Reshaping a minibinder against an Acidobacteriota periplasmic protein

The surface covered by this binder was mostly helical, with methionines, leucines and aromatic rings lying among lysines, arginines and glutamines. It belonged to a periplasmic protein from Acidobacteriota, and the sequence used may represent just one domain.

The target: MFKHATLLTLLLVAALPLAAQRPGRGGHASQRGMGAPVFACLELTENQKIQMKSITEKHQATMEAKRKAAQEATQALHRASRTAATSEADLKALHDRASAARFELMQARRAMQQEHRAVLTADQLVKMEKYQAERQERMKNGAFGRGHRKGSRPGMGPGPR

The starting minibinder, 63 residues long: MSLIDRLFQLYIMYQLSGGSGEEFREEFEELFREIEEEIDEFSEEDREFFMRVRREIREDMNE

This is the structural model for those sequences.
């Protein structure tokens, strides 16, 4: 069954040999390919990838259980908050239950994170933290620095439109 | 590097950051779109991994 679907897909792909027809752009595409930034600089070894996968699998059941519990507790709170008959005391109890479930999820995630970090060399860990800090700053500036009042050229001209 | 390898590494970086998803949102969604365009070419195991990561990331970011 999927062989026939794959064959049809290959026929469509065969109609698109555009990348092969325009090899002169390869040099510029190579430089743009570095837009895959952070984990390219870590260069995890094959042994490190195997260890990271093993750690993820080891924690998978616990993470899924804690995520489900937090989701269910949050949904129960939201349903109760939309029900006019729900008492303030019941809302508080459901809120506290959701908060506790989210805390347990955070603790489980932290435990897995510590194991993942232990796989990295010291140099890799420094690189990872540096790039994460830089990316976090870029996201904040991108989200808030969109103002058209850039210091150099405010576009405040009163254009009649 | 394969799309699944890229997803795995991005997921590990996300976990190493403590599950703070906002600075990773754009990268994950871009990679999800690339994987979705080729989803039928992946093994059952790779598709299951992708769907699990996608669900987790979207829940974390929309929670």
């Amino acid at each position: 069954m999927f062989k026939h679907a794959t064959l049809l897909t290959l026929l469509l792909v065969a109609a698109l040999p555009l990348a092969a027809q325009r090899p002169g752009r390869g040099g510029h595409a190579s430089q743009r390919g570095m837009g895959a930034p952070v984990f390219a600089c870590l260069e995890l070894t094959e042994n490190q990838k195997i260890q990271m996968k093993s750690i993820t699998e080891k924690h998978q059941a616990t993470m899924e259980a804690k995520r489900k519990a937090a989701q269910e507790a949050t949904q129960a709170l939201h349903r109760a908050s939309r029900t006019a008959a729900t008492s303030e005391a019941d809302l508080k109890a459901l809120h506290d239950r959701a908060s506790a479930a989210r805390f347990e999820l955070m603790q489980a995630r932290r435990a897995m994170q510590q194991e993942h970090r232990a796989v990295l060399t010291a140099d890799q860990l420094v690189k990872m933290e540096k790039y994460q800090a830089e990316r976090q700053e870029r996201m904040k500036n991108g989200a808030f620095g969109r103002g058209h009042r850039k210091g150099s050229r405010p576009g405040m001209g009163p254009g009649p439109r | 590097m394969s799309l699944i390898d890229r997803l795995f590494q991005l997921y590990i970086m996300y976990q190493l950051s403590g599950g703070s998803g906002e600075e990773f949102r754009e990268e994950f969604e871009e990679l999800f779109r690339e994987i979705e365009e080729e989803i039928d070419e992946f093994s059952e195991e790779d598709r299951e991994f992708f769907m699990r990561v996608r669900r987790e990331i979207r829940e974390d970011m929309n929670e």

At the outset, the binder's first helix laid Phe8, Ile12, Met13 and Leu16 against a target patch that included Met52, His116 and Met128. Its second helix brought glutamates to target Arg135, and its third paired acidic residues with target Arg67 and Arg109. Each trial altered the best design so far, the incumbent, and was compared with it. Every structure and outcome here was computed, and none was measured.

By the model's reckoning, the R6K/R52E variant of trial 1 was a weaker binder than the starting design. Binder Arg6 had only grazed target Phe39, and lysine found no lasting partner. Binder Arg52 had rested against target Gln60, which the shorter, oppositely charged glutamate scarcely reached. The binder also shifted, separating its Glu23 from target Met139.

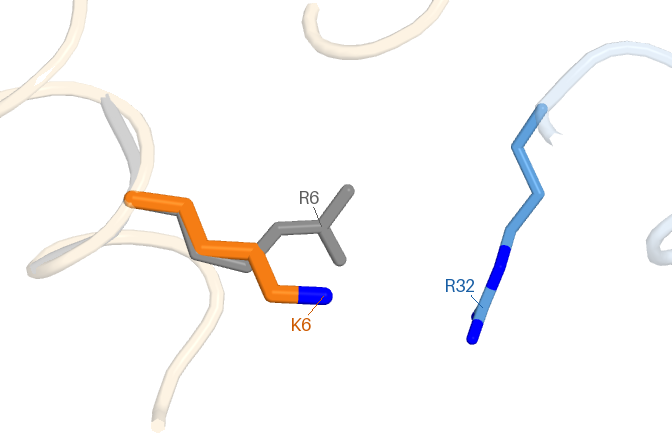
R6K near target Arg32, with the old side chain in gray, the new in orange and target residues in blue. These views use one predicted model apiece and draw its polar contacts as dashes; only those that persist from model to model count as bonds in the text.

Trial 2 set L16R/E56Q against the incumbent, and its predicted binding was inferior. Binder Leu16 had nestled among target His116, Arg117, Leu120 and Met128, while binder Glu56 formed a salt bridge with target Arg67. The variant could not be placed reliably, but putting charge into a greasy site and neutralizing a salt bridge were both plausible costs.

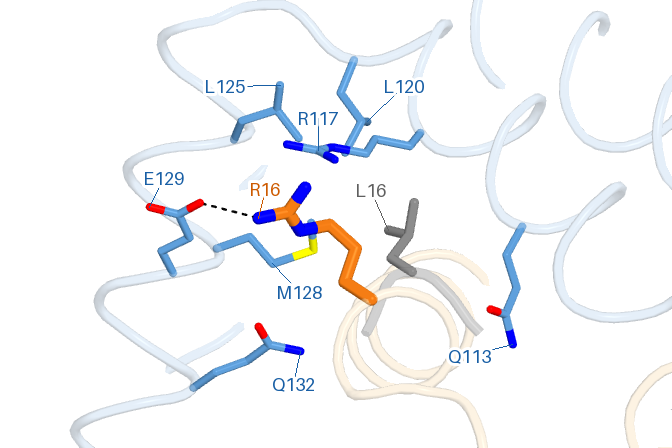
L16R with target Gln113, Arg117, Leu120 and Met128.

In trial 3, I12F/R52S/D60Q produced far looser modelled binding. The original side chains had met target Met52 and His116, Gln60, and Arg109, respectively. No trustworthy arrangement emerged for the variant, so crowding by the larger ring and loss of the Arg109 salt bridge remained guesses.

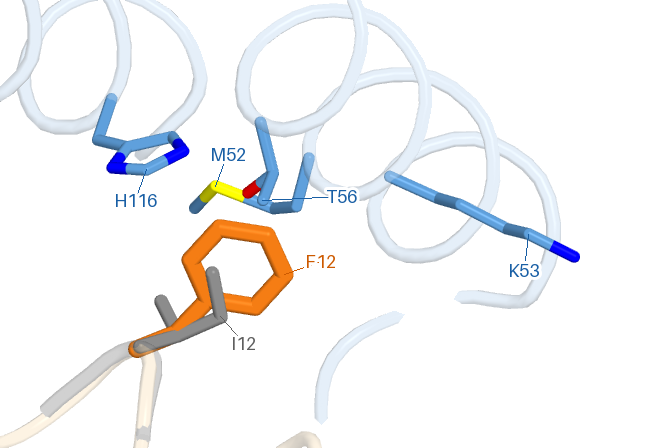
I12F overlaid on the earlier pose, beside target Met52, Lys53, Thr56 and His116.

Relative to the incumbent, F8L/E59Q seemed to favor complex formation in the prediction for trial 4, and both replacements were kept. Leucine touched the same target residues as phenylalanine had, Lys49, Met52 and Lys53, and binder Gln59 settled against target Arg67. As the binder moved, its Asp5 gained a salt bridge to target Lys49 and its Tyr11 reached target Thr56, although its Leu16 lost some contacts. Neither replacement could be credited alone.

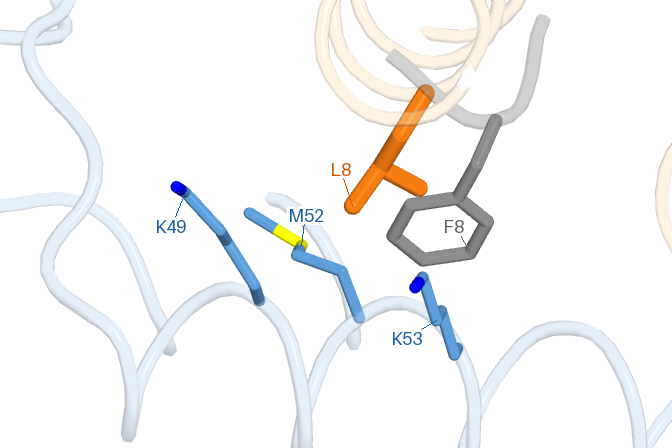
F8L with target Lys49, Met52 and Lys53.

Introducing Q15H/R52N in trial 5 left predicted binding about the same, so the incumbent stayed. Histidine kept the contact with target Met112, though not the backbone hydrogen bond to Gln113. Asparagine hydrogen-bonded to target Gln60 as arginine had, suggesting that a smaller polar group could serve in this pose.

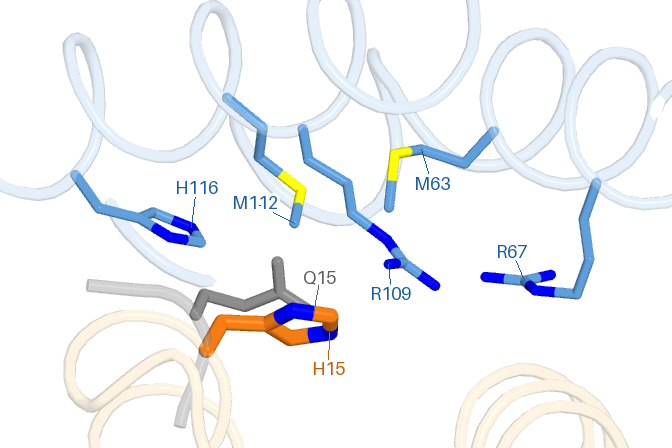
Q15H with target Arg109, Met112 and His116.

The model judged D5E/L7I/D60E, in trial 6, a far weaker binder than the incumbent. Binder Asp5 had paired with target Lys49, and binder Asp60 with target Arg67 and Arg109, while binder Leu7 had no regular target partner. The variant's position was uncertain. Longer acids may have spoiled the salt-bridge geometry, or beta-branched isoleucine may have unsettled the helix.

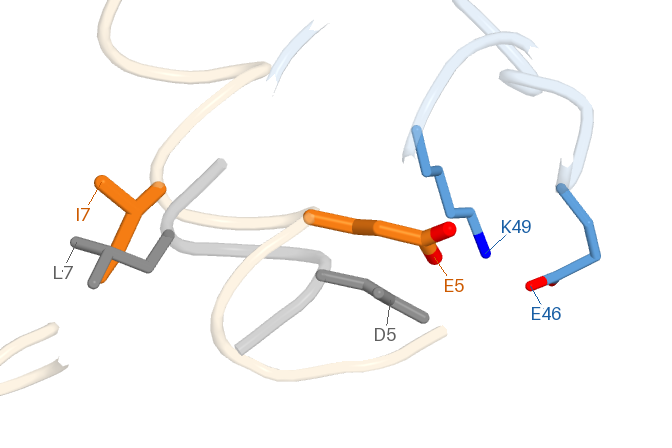
D5E and L7I overlaid on the earlier pose, near target Glu46 and Lys49.

When E63L was set against the incumbent in trial 7, its computed binding was superior, and it was carried forward. The binder's terminal glutamate had merely brushed target Arg67 and Gln71, whereas leucine leaned against Gln71. Trading a poorly engaged charge for nonpolar contact probably helped.

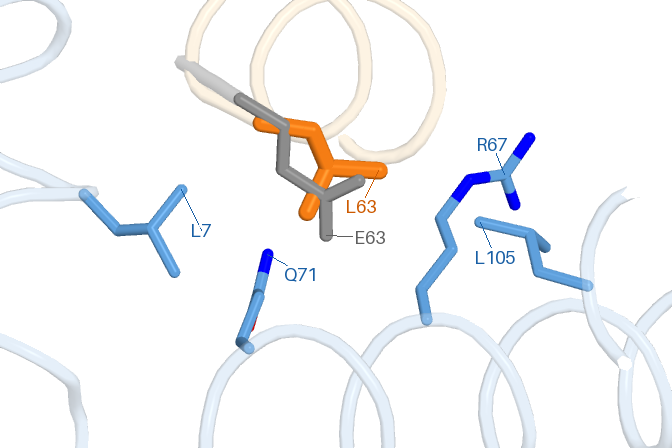
E63L with target Arg67, Gln71 and Leu105.

Trial 8, I4M/I12K, gave looser predicted binding. Binder position 4 had little contact before or after. Binder Ile12, however, had sat against target Met52 and His116, and lysine turned to Phe39 instead, while the salt bridge to target Lys49 disappeared. A charged tip was probably a poor match for the site isoleucine had filled.

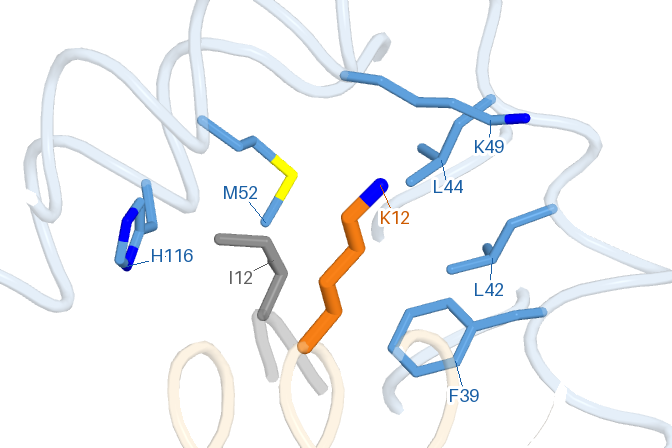
I12K with target Phe39, Met52 and His116.

On its own in trial 9, Q15F seemed to disfavor complex formation in the model. The ring kept glutamine's contact with target Met112 and added Met63 and Arg109, and the backbone hydrogen bond to target Gln113 survived. These contacts did not explain the decline.

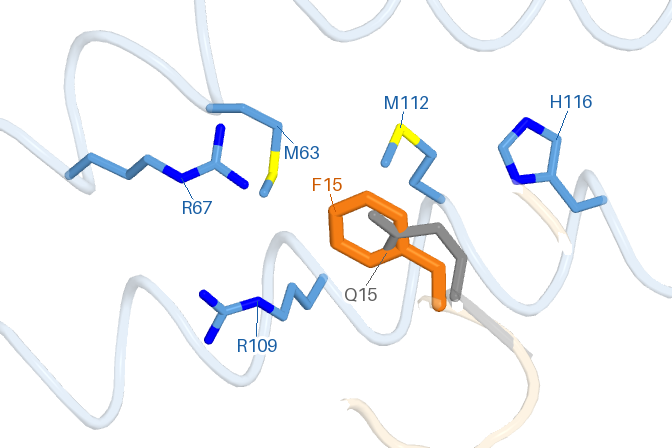
Q15F with target Met63, Arg109, Met112 and His116.

Introducing L8Y/R58Y in trial 10 lowered predicted binding. Binder Leu8 had fitted among target Leu44, Lys49, Met52 and Lys53, but tyrosine met target Leu11 instead, and the salt bridge to Lys49 was lost. Since phenylalanine had fitted earlier, the added hydroxyl was a reasonable suspect. Binder position 58 stayed off the interface, though an indirect effect was possible.

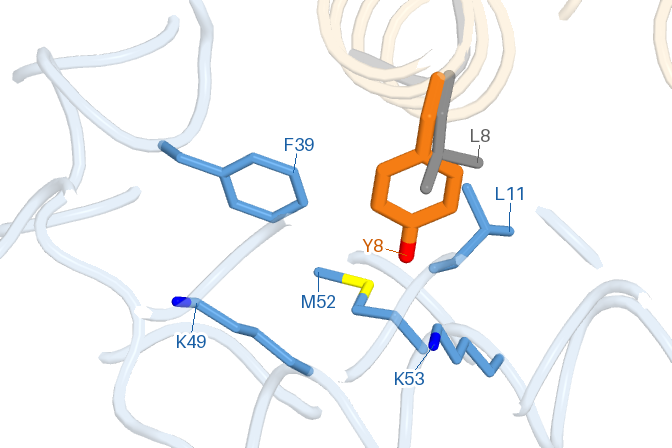
L8Y with target Leu11, Lys49, Met52 and Lys53.

By the model's estimate, M1L/F49R made a far weaker binder in trial 11. Binder Met1 had touched target Phe39, and binder Phe49 had lain along target Lys53. Leucine found no stable contact, arginine went to target Leu11, and binder Glu56 no longer rested on target Arg67. Replacing an aromatic ring with a charge may also have disturbed the binder's own core.

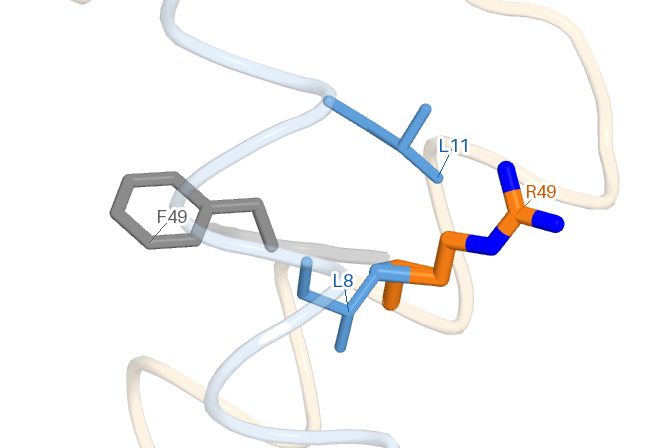
F49R with target Leu8 and Leu11.

Trial 12 matched L8F/M13F/S17T against the incumbent, and its predicted binding was superior, making it the new incumbent. Binder Phe13 retained methionine's contacts with target Met128 and Tyr131 and extended to Gln132 and Arg135. Binder Thr17 pressed on target Gln132, which serine had hardly reached. The restored Phe8 kept target Lys49 and Lys53 but gave up Leu44 and Met52. Fuller coverage around Gln132 was a likely explanation, although no replacement was isolated.

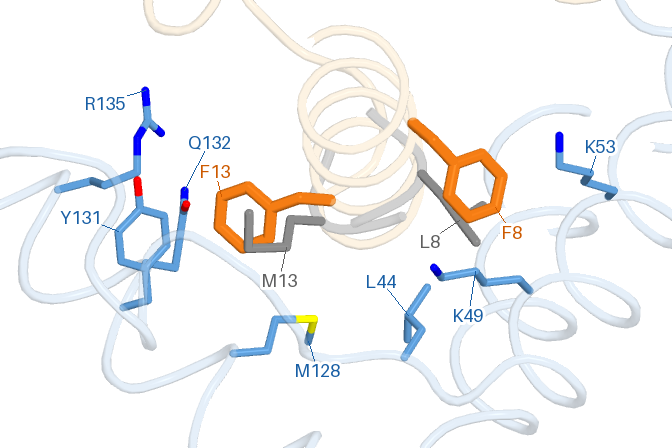
M13F and L8F with target Lys49, Lys53, Met128, Tyr131, Gln132 and Arg135.

Compared with that design, Q9D/Q15L/D60N produced looser computed binding in trial 13. Binder Asp9 gained hydrogen bonds to the backbone of target Val38 and Phe39, but Leu15 lost glutamine's contact with target His116. Neutral Asn60 gave up the salt bridges to target Arg67 and Arg109, and binder Glu56 lost its bridge too. The new hydrogen bonds apparently did not make up the difference.

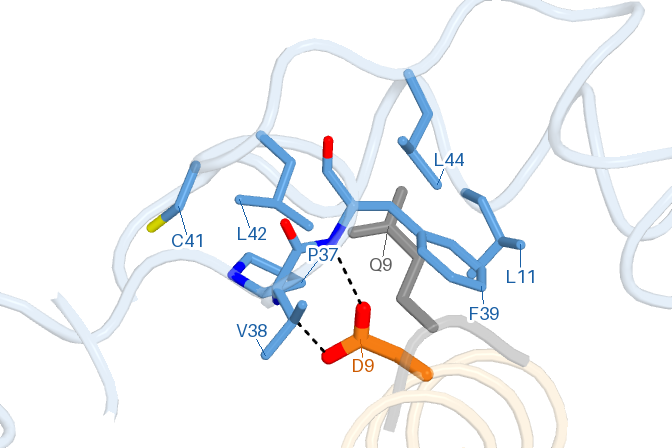
Q9D with target Pro37, Val38 and Phe39.

In trial 14, L16G/F24Y was predicted to disfavor complex formation. Either ring at binder position 24 lay against target Arg135. Glycine, however, abandoned leucine's contacts with target His116, Arg117, Leu120 and Met128, and neighboring binder Gln15 and Thr17 lost contacts as well. An emptied site and a floppier helix were the likely causes.

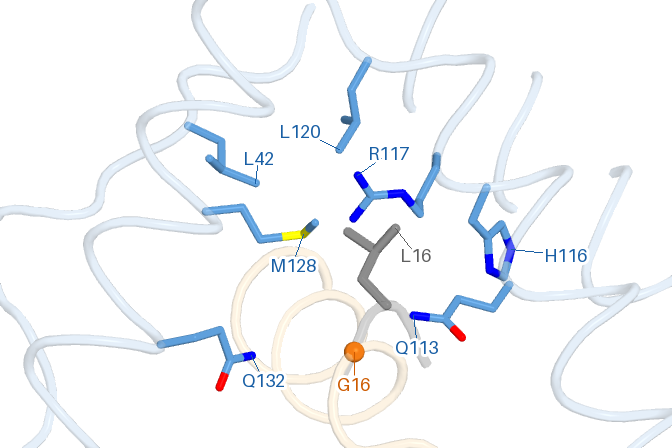
L16G with target His116, Arg117, Leu120 and Met128.

Introducing S2Q in trial 15 left modelled binding essentially intact, and it was not adopted. Neither side chain held on to the target from this spot at the start of the binder.

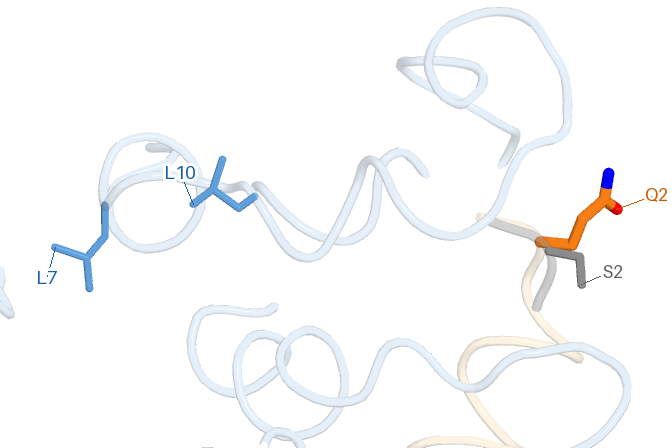
S2Q with target Leu7 and Leu10.

The model rated F24I/R52N a weaker binder than the incumbent in trial 16. Isoleucine only skimmed target Arg135, where phenylalanine had offered a broad face, and asparagine lost arginine's contact with target Gln60. Because R52N had been tolerated in trial 5, suspicion leaned toward the missing ring, although asparagine had kept its partner on that occasion.

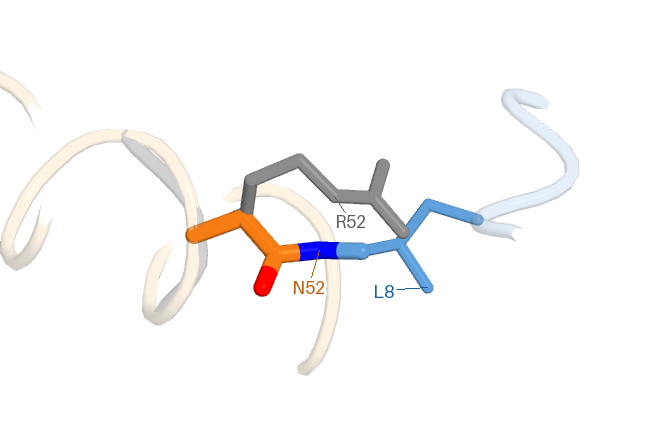
R52N with target Leu8.

Set against the incumbent in trial 17, Y11Q/Q15F showed superior predicted binding and was kept. Binder position 11 only grazed target Thr56 either way. Binder Phe15 retained glutamine's contacts with target Met112 and His116 and added Thr56, a different seat from the one it took in trial 9. Removing the bulky tyrosine a helical turn away may have made room, or the replacements from trial 12 may have repositioned the helix.

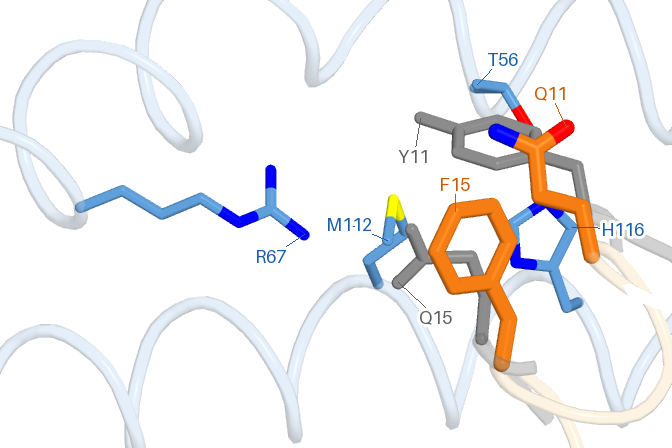
Q15F and Y11Q with target Thr56, Arg67, Met112 and His116.

In trial 18, R6K alone produced roughly equivalent predicted binding and was left out. Neither arginine nor lysine engaged the target consistently. This pointed to R52E as the likelier cause of the loss in trial 1, though the surrounding design had since changed.

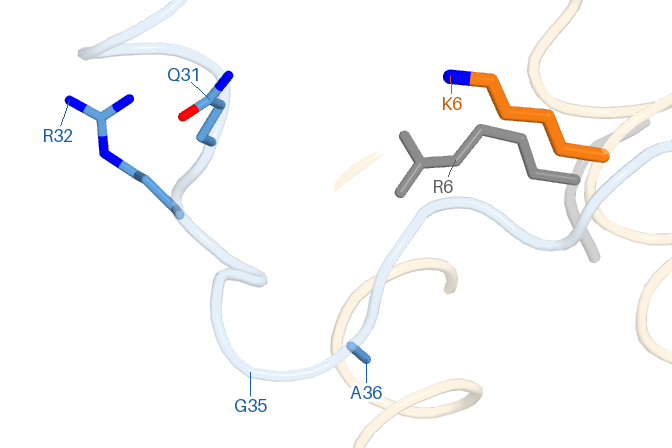
R6K with target Gln31, Arg32, Gly35 and Ala36.

The best design overall came from trial 17 and carried Y11Q/M13F/Q15F/S17T/E59Q/E63L, with position 8 back at phenylalanine. It was predicted to bind far better than the start, through a confidently modelled interface.

Its sequence: MSLIDRLFQLQIFYFLTGGSGEEFREEFEELFREIEEEIDEFSEEDREFFMRVRREIRQDMNL

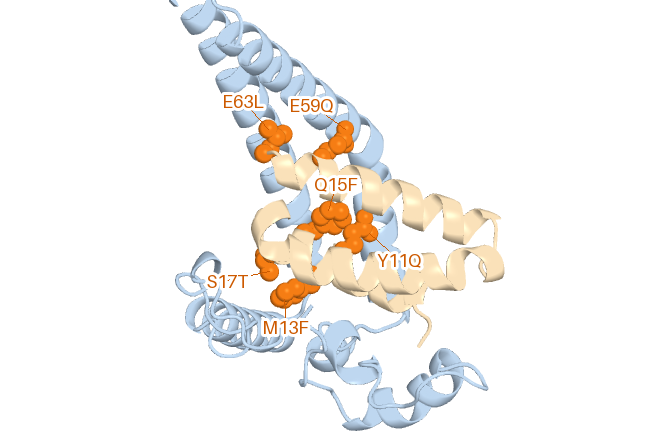
The final complex, with the target in pale blue, the binder in pale orange and side chains that differ from the start as orange spheres.

Against this target, the predictions favored a hydrophobic face on the binder's first helix. That meant phenylalanine or leucine at position 8 along target Lys49 and Lys53, isoleucine at 12 on target Met52, and leucine at 16 among target His116, Arg117 and Leu120. Phenylalanine at 13 and threonine at 17 together suited the region around target Gln132. Phenylalanine at 15 was favored only in the later design, alongside glutamine at 11.

Around that face, the predictions favored partners for the target's arginines: binder Glu23, Glu27 and an aromatic ring at 24 for Arg135, and binder Glu56 and Asp60 for the patch formed by Arg67 and Arg109. Leucine was preferred to glutamate at the binder's end. The changes to avoid, all inferred from trials with several replacements, were charge or extra bulk at binder position 12, arginine or glycine at 16, tyrosine at 8, arginine at 49, glutamate at 52, and neutralizing Glu56 or altering Asp60, even to glutamate.